# An Arginine Among Greasy Neighbors: Building a Binder Against a Methyltransferase Helix

## The site and the starting interface

One arginine stands out on this surface. It offers a positive charge on a helix otherwise lined mostly with greasy side chains, so a binder must satisfy both characters at once. The target is a SAM-dependent methyltransferase from Parachlamydiales, or perhaps one domain of it. The structures are computed models, and the outcomes are forecasts of interface quality that no experiment has tested.

Target sequence: MPTAPAVSKTLFSNLSFLNLIEGKIYDLGAGWGSLVFPLAKEYPAKPVIGYENSLIPYLFCLIRAQVTAGRNVKIIHKNFYNVSLHDASLVVCYLYPGAMLKLKAKFEKELKPGCHVVSNTFTIPGWTPYDVWKTNDLYETKIYVYRIPGSISKT

Starting binder sequence: MKELVKEALEQVDEIQEFLAQRDGILAEKMKRFFSNIKELLQYYYMYLQENAKNREEIIEKASEYGDQAEETMEQIEEEAAIEAAAQ

Backbone model:
Amino acid sequence: MPTAPAVSKTLFSNLSFLNLIEGKIYDLGAGWGSLVFPLAKEYPAKPVIGYENSLIPYLFCLIRAQVTAGRNVKIIHKNFYNVSLHDASLVVCYLYPGAMLKLKAKFEKELKPGCHVVSNTFTIPGWTPYDVWKTNDLYETKIYVYRIPGSISKT
Amino acid sequence: MKELVKEALEQVDEIQEFLAQRDGILAEKMKRFFSNIKELLQYYYMYLQENAKNREEIIEKASEYGDQAEETMEQIEEEAAIEAAAQ
């Protein structure tokens, strides 16, 4: 799914307010590269990893990475459920409710303290957002920001 | 890699056949988008050949089609938002 321009603008306007720990930035489901490449520009000193399992979007992103100036981006053709996130500083995703529920267990198991998770539109069930950003358009799309471990439910 | 690009080209052909039967502003932008993706993949396939000449020029052409595809994707996103709002 391509990321709407208003969502991208809101995301990048607010990202600088997060105090990121050491580690890599992950875009889970890179799609056509609308987030992974600007993320690499915003954080040139951090490795930025995009996972994309669909062949055509993967190849599109892979070719873009070859011609893009930043050397901190890597595009990987794998199912992101099967790869470790233990070194993540920031995880960005725009998925769907079923995926968020499945990722909840993975995030709780693998993410280190201080890691942020940013989800476009969809919440992680049972987690408490650290912050919520909202687009300035008619849709008022919400971007949910979580921080480990404080966002994990303590109920 | 060459086999993955070839498989992707076959998938694009199937997508183009599907889109050929569709009309409207969004469909036309999608047709343009996948036309640019096809060109990008074709040039990249040429780039991967061991006997390719002017490889730097070939990858530059692939980059140009990639830039056009990105611009068209932005137009698709805008048109999709307009059509959703008009419901």

The arginine is target Arg64. Around it lie target Leu55, Ile56, Leu59, Phe60, Ile63 and Val67, with Trp32 and Pro2 on nearby loops. The binder is a minibinder of 87 residues with three helices. Helix 1 lies along Leu55 and Ile56, helix 2 covers Trp32, Phe60 and Ile63, and helix 3 brings Glu70 to Arg64 in a salt bridge. This design was the first parent.

## Helices 1 and 3 around Leu55, Phe60 and Arg64

The first mutant was E7M + A69G. Binder Glu7, on helix 1, rested on target Leu55, and Ala69, on helix 3, lay against target Phe60. Together the edits were expected to hurt binding, and the parent stayed. The model gave no reliable placement, so the new contacts cannot be read. Glycine offers less surface to Phe60 and loosens a helix, which may have contributed.

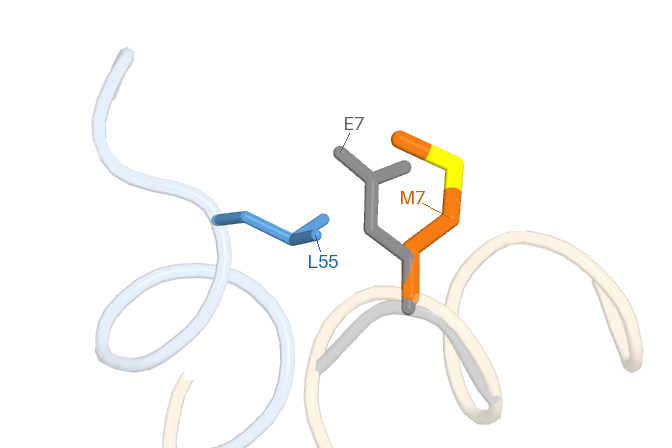
E7M on the binder, shown with target Leu55; the old side chain is gray, the new one orange and the target blue. The close-ups each come from a single predicted structure, whose polar contacts are dashed; the text goes by what most predictions agree on, which may be fewer bonds.

The next mutant, L4A + A8Y, changed two helix 1 residues that both packed against target Leu55. The predicted effect was strongly negative, and the parent was kept. No dependable pose emerged. One edit removed bulk and the other added it at the same leucine, so a disturbed fit is a plausible cause.

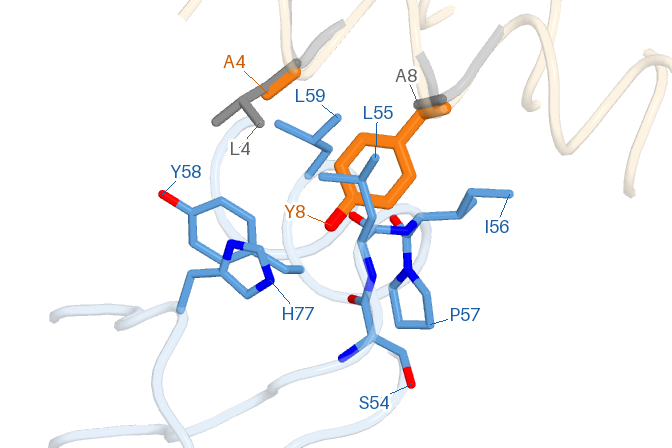
L4A and A8Y laid onto the earlier design's pose, with target residues 54 to 59 and His77.

Q11M + E70D followed. Gln11 touched target Ile56 from helix 1, while Glu70 held its salt bridge to target Arg64. By the score this mutant was inferior, and neither edit was retained. Its contacts could not be modelled with confidence. Aspartate keeps the negative charge but is shorter, so it may reach Arg64 less well.

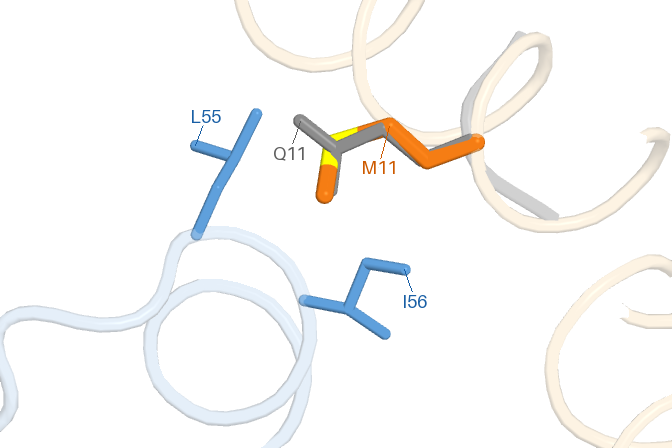
Q11M on the binder beside target Leu55 and Ile56.

## Helix 2 and the Pro2 loop

In L40K + E77L, the first edit replaced a helix 2 leucine packed between target Phe60 and Ile63. The second replaced a helix 3 glutamate lying against target Pro2 and Pro5. The pair was predicted to be severely damaging, and the parent stood. The interface was not resolved well enough to show new contacts. A lysine charge probably suits the greasy Phe60 and Ile63 poorly.

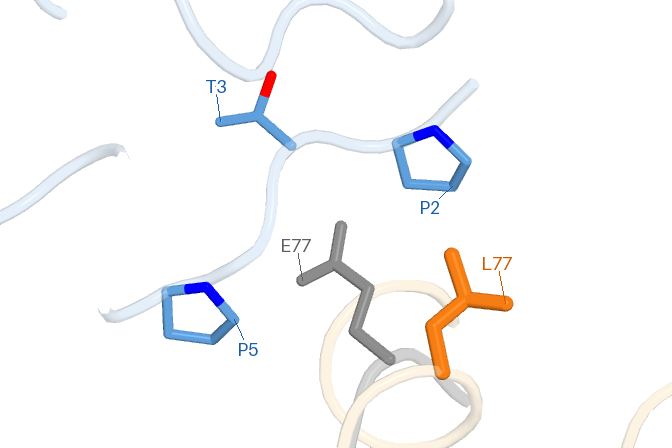
E77L laid onto the earlier design's pose, near target Pro2, Thr3 and Pro5.

V12L + I37L exchanged one aliphatic side chain for another at two places: Val12 against target Ile56, and Ile37 against target Phe60. The mutant was expected to bind less well than the parent, which remained in use. The model could not place it firmly. Greasiness was preserved, so side-chain shape may matter here, though the data do not show which edit was at fault.

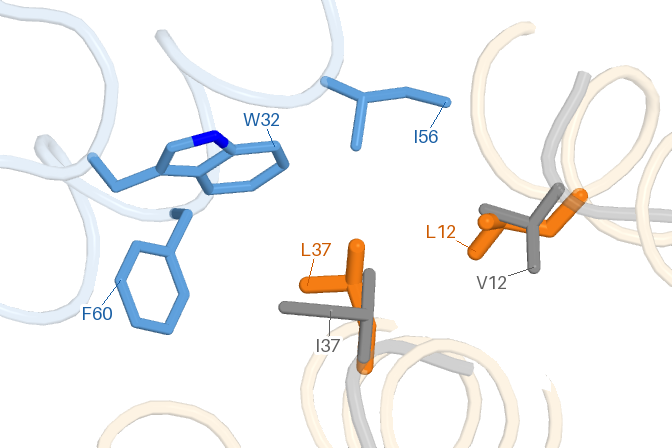
V12L and I37L, shown with target Trp32, Ile56 and Phe60.

## The charges of helix 1

E7Q + E14Q neutralized two helix 1 glutamates. Glu7 packed on target Leu55; Glu14 had no steady contact with the target. This mutant was superior by the score, with a large predicted gain, and became the new parent carrying both edits. Gln7 still packed on Leu55, and Gln14 still touched nothing steadily. An uncharged side chain may sit more comfortably against leucine, but the two edits were not separated.

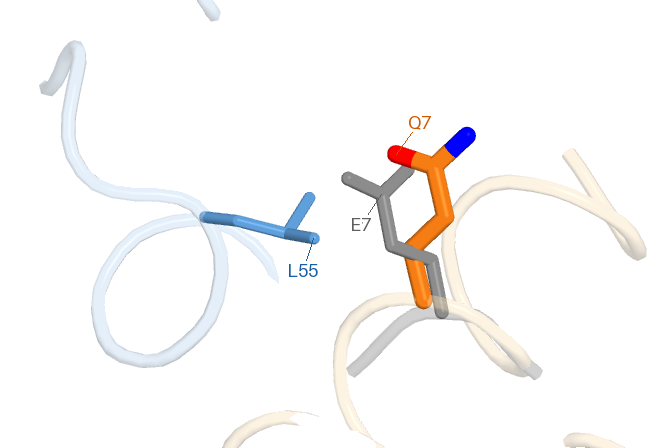
E7Q on the binder, packed near target Leu55.

## Helix 3 along Arg64 and Val67

F33R + A62K came next. Phe33, on helix 2, stacked its bulk against target Trp32, while Ala62, on helix 3, only grazed target Ile63. The combination was predicted to be disadvantageous and was dropped. Arg33 kept little hold on Trp32, although Lys62 gained packing on Val67. The binder also shifted: Ile37 left Phe60, and Tyr44 lost its hydrogen bond to target Gln66. Losing an aromatic partner for Trp32 is one likely cost.

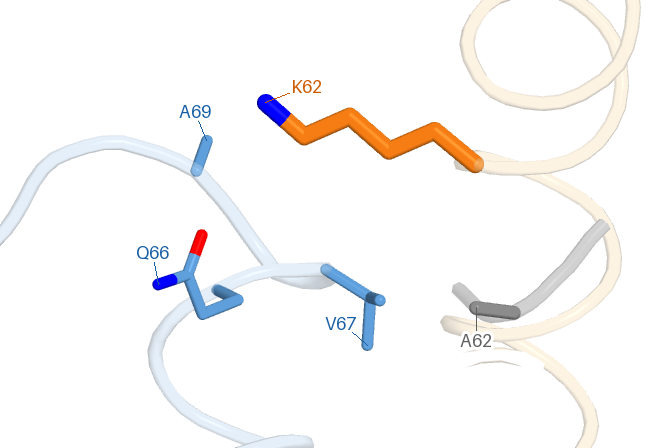
A62K in its new pose with the old binder laid over it, near target Gln66, Val67 and Ala69.

D67P + E77L altered helix 3 twice. In the current parent, Asp67 formed a salt bridge with target Arg64, and Glu77 rested on target Pro2. The predicted effect was heavily negative, so the parent was unchanged. Pro67 made no steady contact, and Leu77 still packed on Pro2. Proline carries no charge to offer Arg64 and disrupts helices, which together could account for much of the loss.

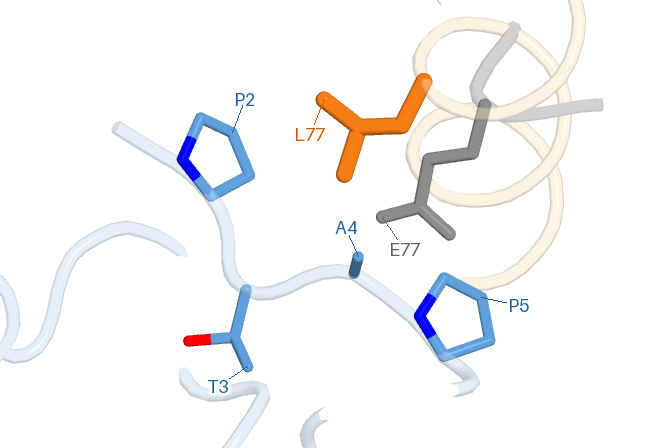
E77L on the binder, with target Pro2, Thr3, Ala4 and Pro5.

S63Q + D67E tested the same stretch. Ser63 packed on target Val67, and its backbone hydrogen-bonded to Arg64; Asp67 supplied the salt bridge to that arginine. The mutant was expected to hurt badly and was not carried forward. Gln63 kept the Val67 contact but lost the backbone bond, and Glu67 made no steady contact. Its charge was unchanged, so the extra length may have spoiled the pairing.

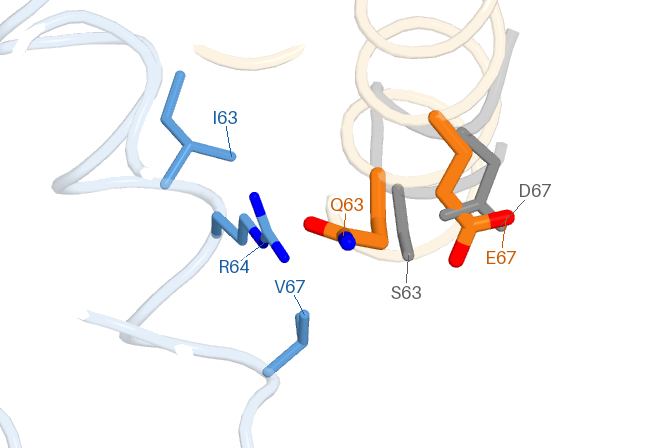
S63Q and D67E, with target Ile63, Arg64 and Val67.

## Tyr44 and the Ile56 contacts

A8L + Y44D paired a helix 1 edit with one on helix 2. Ala8 packed on target Leu55. Tyr44 packed on target Ile63 and Gln66 and hydrogen-bonded to Gln66. By the score the mutant was far inferior, leaving the parent in place. No trustworthy pose was available. Aspartate lacks the aromatic ring that covered Ile63, a probable loss.

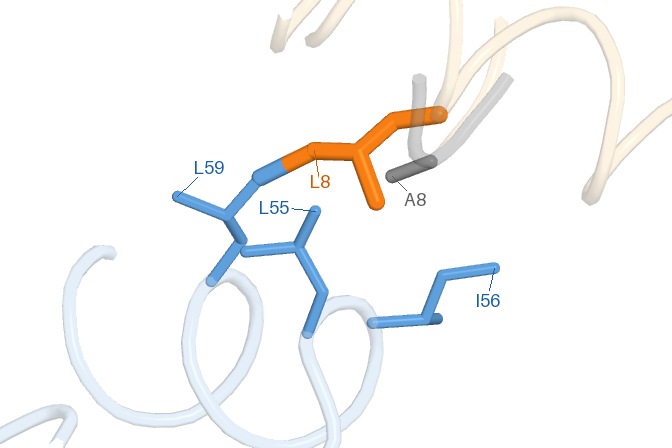
A8L on the binder near target Leu55, Ile56 and Leu59.

I37T + Y44D repeated that tyrosine edit with a new partner. Ile37 lay between target Trp32 and Phe60 in this parent. Again the edits were predicted to be very damaging, and they were discarded. The new contacts stayed undefined. Threonine is smaller and more polar than isoleucine, a poor exchange beside two aromatic rings.

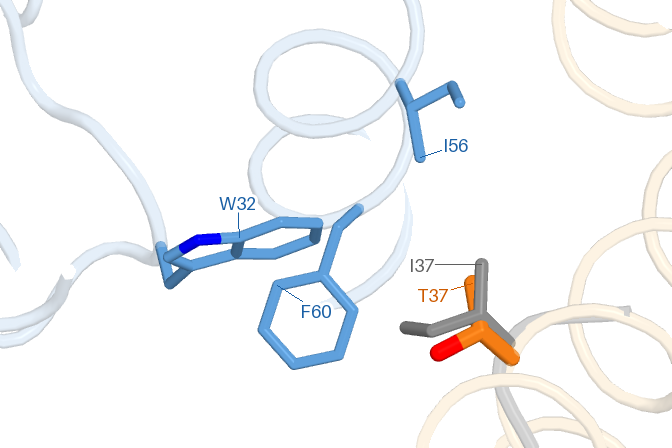
I37T laid onto the earlier design's pose, with target Trp32, Ile56 and Phe60.

Q11Y + V12A changed neighboring helix 1 residues, both packed on target Ile56. A large loss was predicted, and the parent held its place. The model settled on no clear arrangement. One side chain grew and the other shrank, so the fit around Ile56 may have suffered.

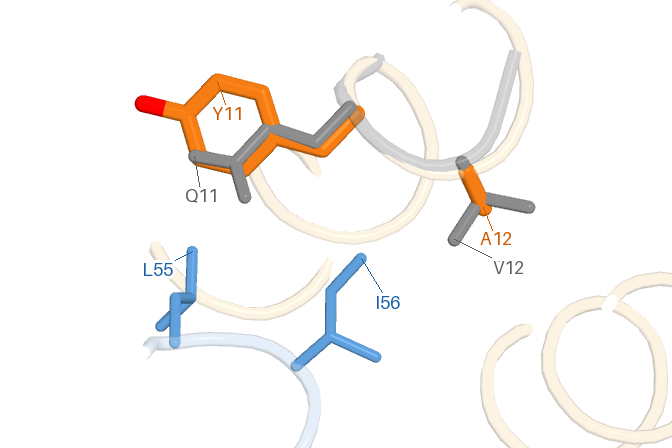
Q11Y and V12A beside target Leu55 and Ile56.

V12T + Y44R returned to two of these positions: Val12 on target Ile56, and Tyr44 with its packing and hydrogen bond at Gln66. The mutant was expected to be much worse than the parent and went no further. Its interface could not be read. Arginine, like aspartate, puts a charge where an aromatic ring had been, which may explain part of the result.

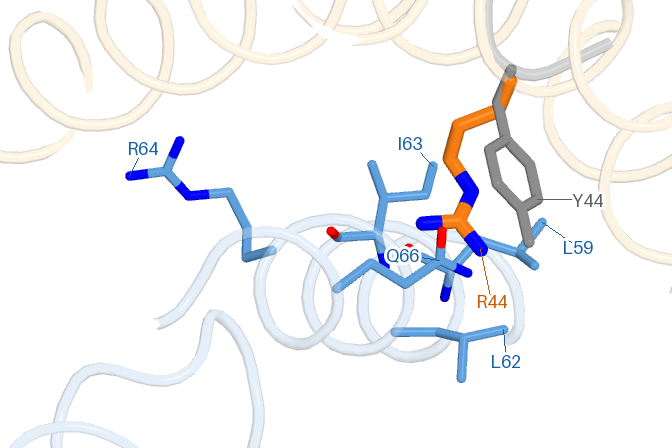
Y44R laid onto the earlier design's pose, near target Leu59, Leu62, Ile63, Arg64 and Gln66.

## Helix 3 and its neighbors, from Ile59 to Glu77

G66Y + E77L placed a large ring where Gly66 had only brushed target Phe60 and Arg64, and again replaced the glutamate resting on Pro2. The predicted effect was strongly negative, and the parent survived. Yet Tyr66 packed on Phe60 and Arg64 and hydrogen-bonded to Arg64, while Leu77 kept Pro2. Ile37 lost its contact with Trp32, but the contacts as a whole do not explain so large a drop.

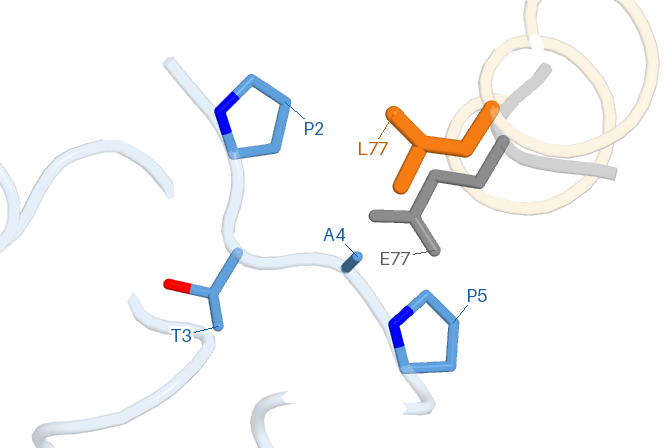
E77L on the binder, with target Pro2, Thr3, Ala4 and Pro5.

I37N + I59L altered Ile37, packed on target Trp32 and Phe60, and Ile59, a helix 3 residue on target Val67. This was predicted to be highly damaging, and the parent stayed as it was. No firm pose was found. Polar asparagine is a doubtful match for the greasy surface beside Ile37.

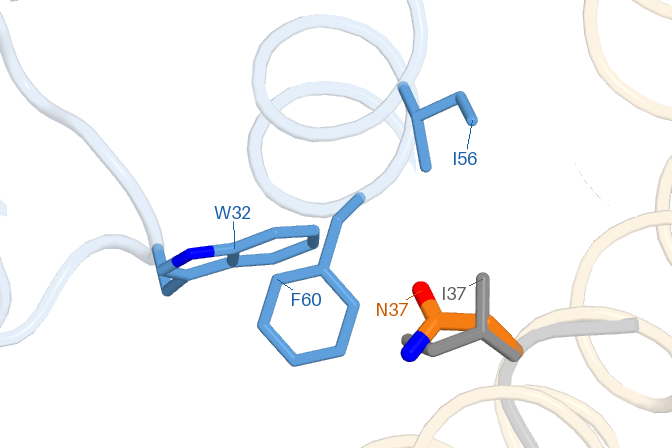
I37N on the binder, near target Trp32, Ile56 and Phe60.

In E10G + A62L, Glu10 of helix 1 had no steady target contact, and Ala62 of helix 3 barely met target Ile63. The mutant was predicted to be advantageous, a clear gain, and both edits entered the new parent. Leu62 packed on Ile63 and Val67, while Val5 lost Leu59 and Ser63 lost Val67. Added greasy surface at position 62 is the likelier source of the gain, though E10G was never tested apart from it.

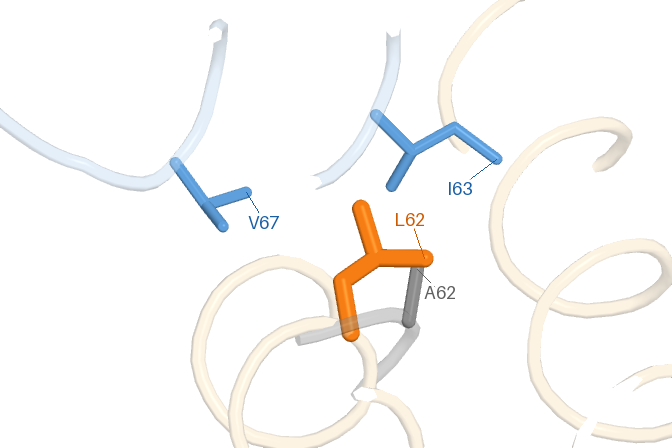
A62L on the binder, against target Ile63 and Val67.

## The ends of helices 1 and 3

L4I + I82L made two conservative changes. Leu4 packed on target Leu55; Ile82, on helix 3, had no steady contact. The edits were predicted to be tolerated, with essentially no change, so the parent was kept. Ile4 held Leu55 and also reached Leu59, while Leu82 still touched nothing steadily. Similar size and greasiness may explain the neutral result.

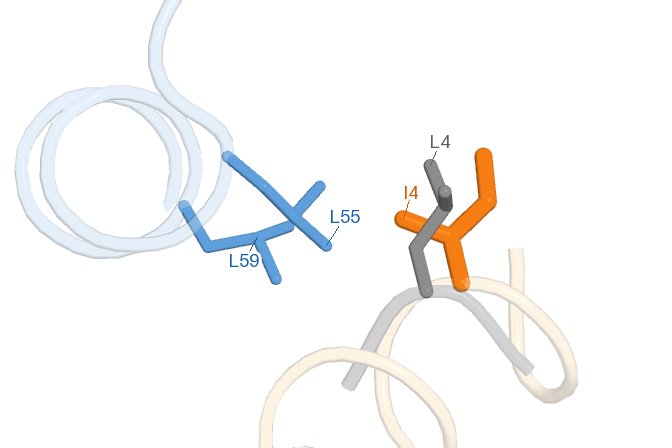
L4I on the binder, with target Leu55 and Leu59.

Q7M + A85M was built on the same parent. Gln7 packed on target Leu55, and Ala85, near the end of helix 3, lightly met target Tyr139. The score barely moved, and the parent was not replaced. Met7 made only slight contact with Leu55, whereas Met85 packed on target Leu138. A weakened contact and a new one may have offset each other.

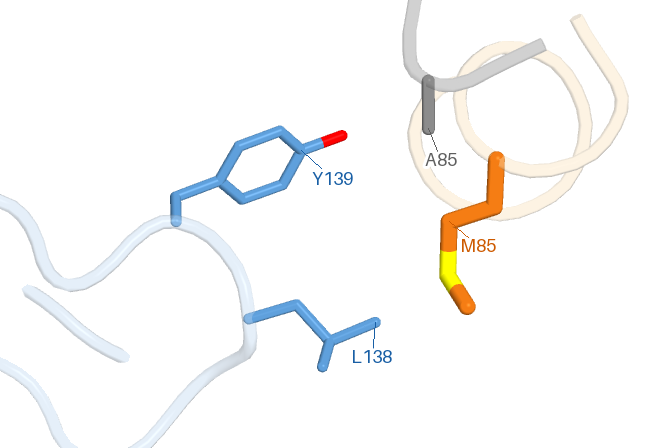
A85M on the binder, near target Leu138 and Tyr139.

The best design was therefore the parent carrying E7Q + E14Q + E10G + A62L. It was predicted to be far better than the starting binder, with a confidently modelled interface.

Final binder sequence: MKELVKQALGQVDQIQEFLAQRDGILAEKMKRFFSNIKELLQYYYMYLQENAKNREEIIEKLSEYGDQAEETMEQIEEEAAIEAAAQ

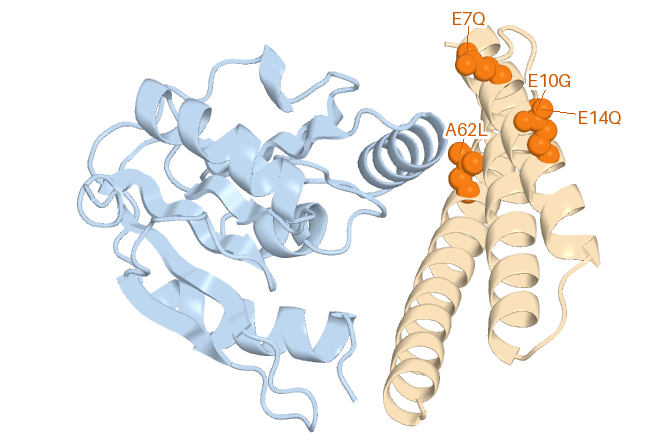
The whole final complex, with the target pale blue, the binder pale orange and the side chains changed from the start as orange spheres.

## What this target wants from a binder

The predictions favor a greasy interface with negative charge concentrated at Arg64. On helix 2, Phe33 should face Trp32, Ile37 should cover Phe60, and Leu40 should fill the space by Phe60 and Ile63. Every replacement tried at these positions came in a losing mutant, always with a second edit, so the individual costs remain uncertain. Tyr44 deserves the same care: aspartate and arginine both appeared only in heavy predicted losses.

On helix 1, position 4 accepts leucine or isoleucine, while Ala8, Gln11 and Val12 are best left alone on present evidence. Position 7 seems to favor an uncharged side chain: glutamine came with a large gain, and methionine later made little difference.

On helix 3, Leu62 suits Ile63 and Val67. Asp67 and Glu70 should keep both their charge and their length for Arg64, and Ser63 is worth preserving for its backbone bond. Avoid E77L as well. It appeared in three badly predicted mutants, though never alone, and its contacts do not reveal why.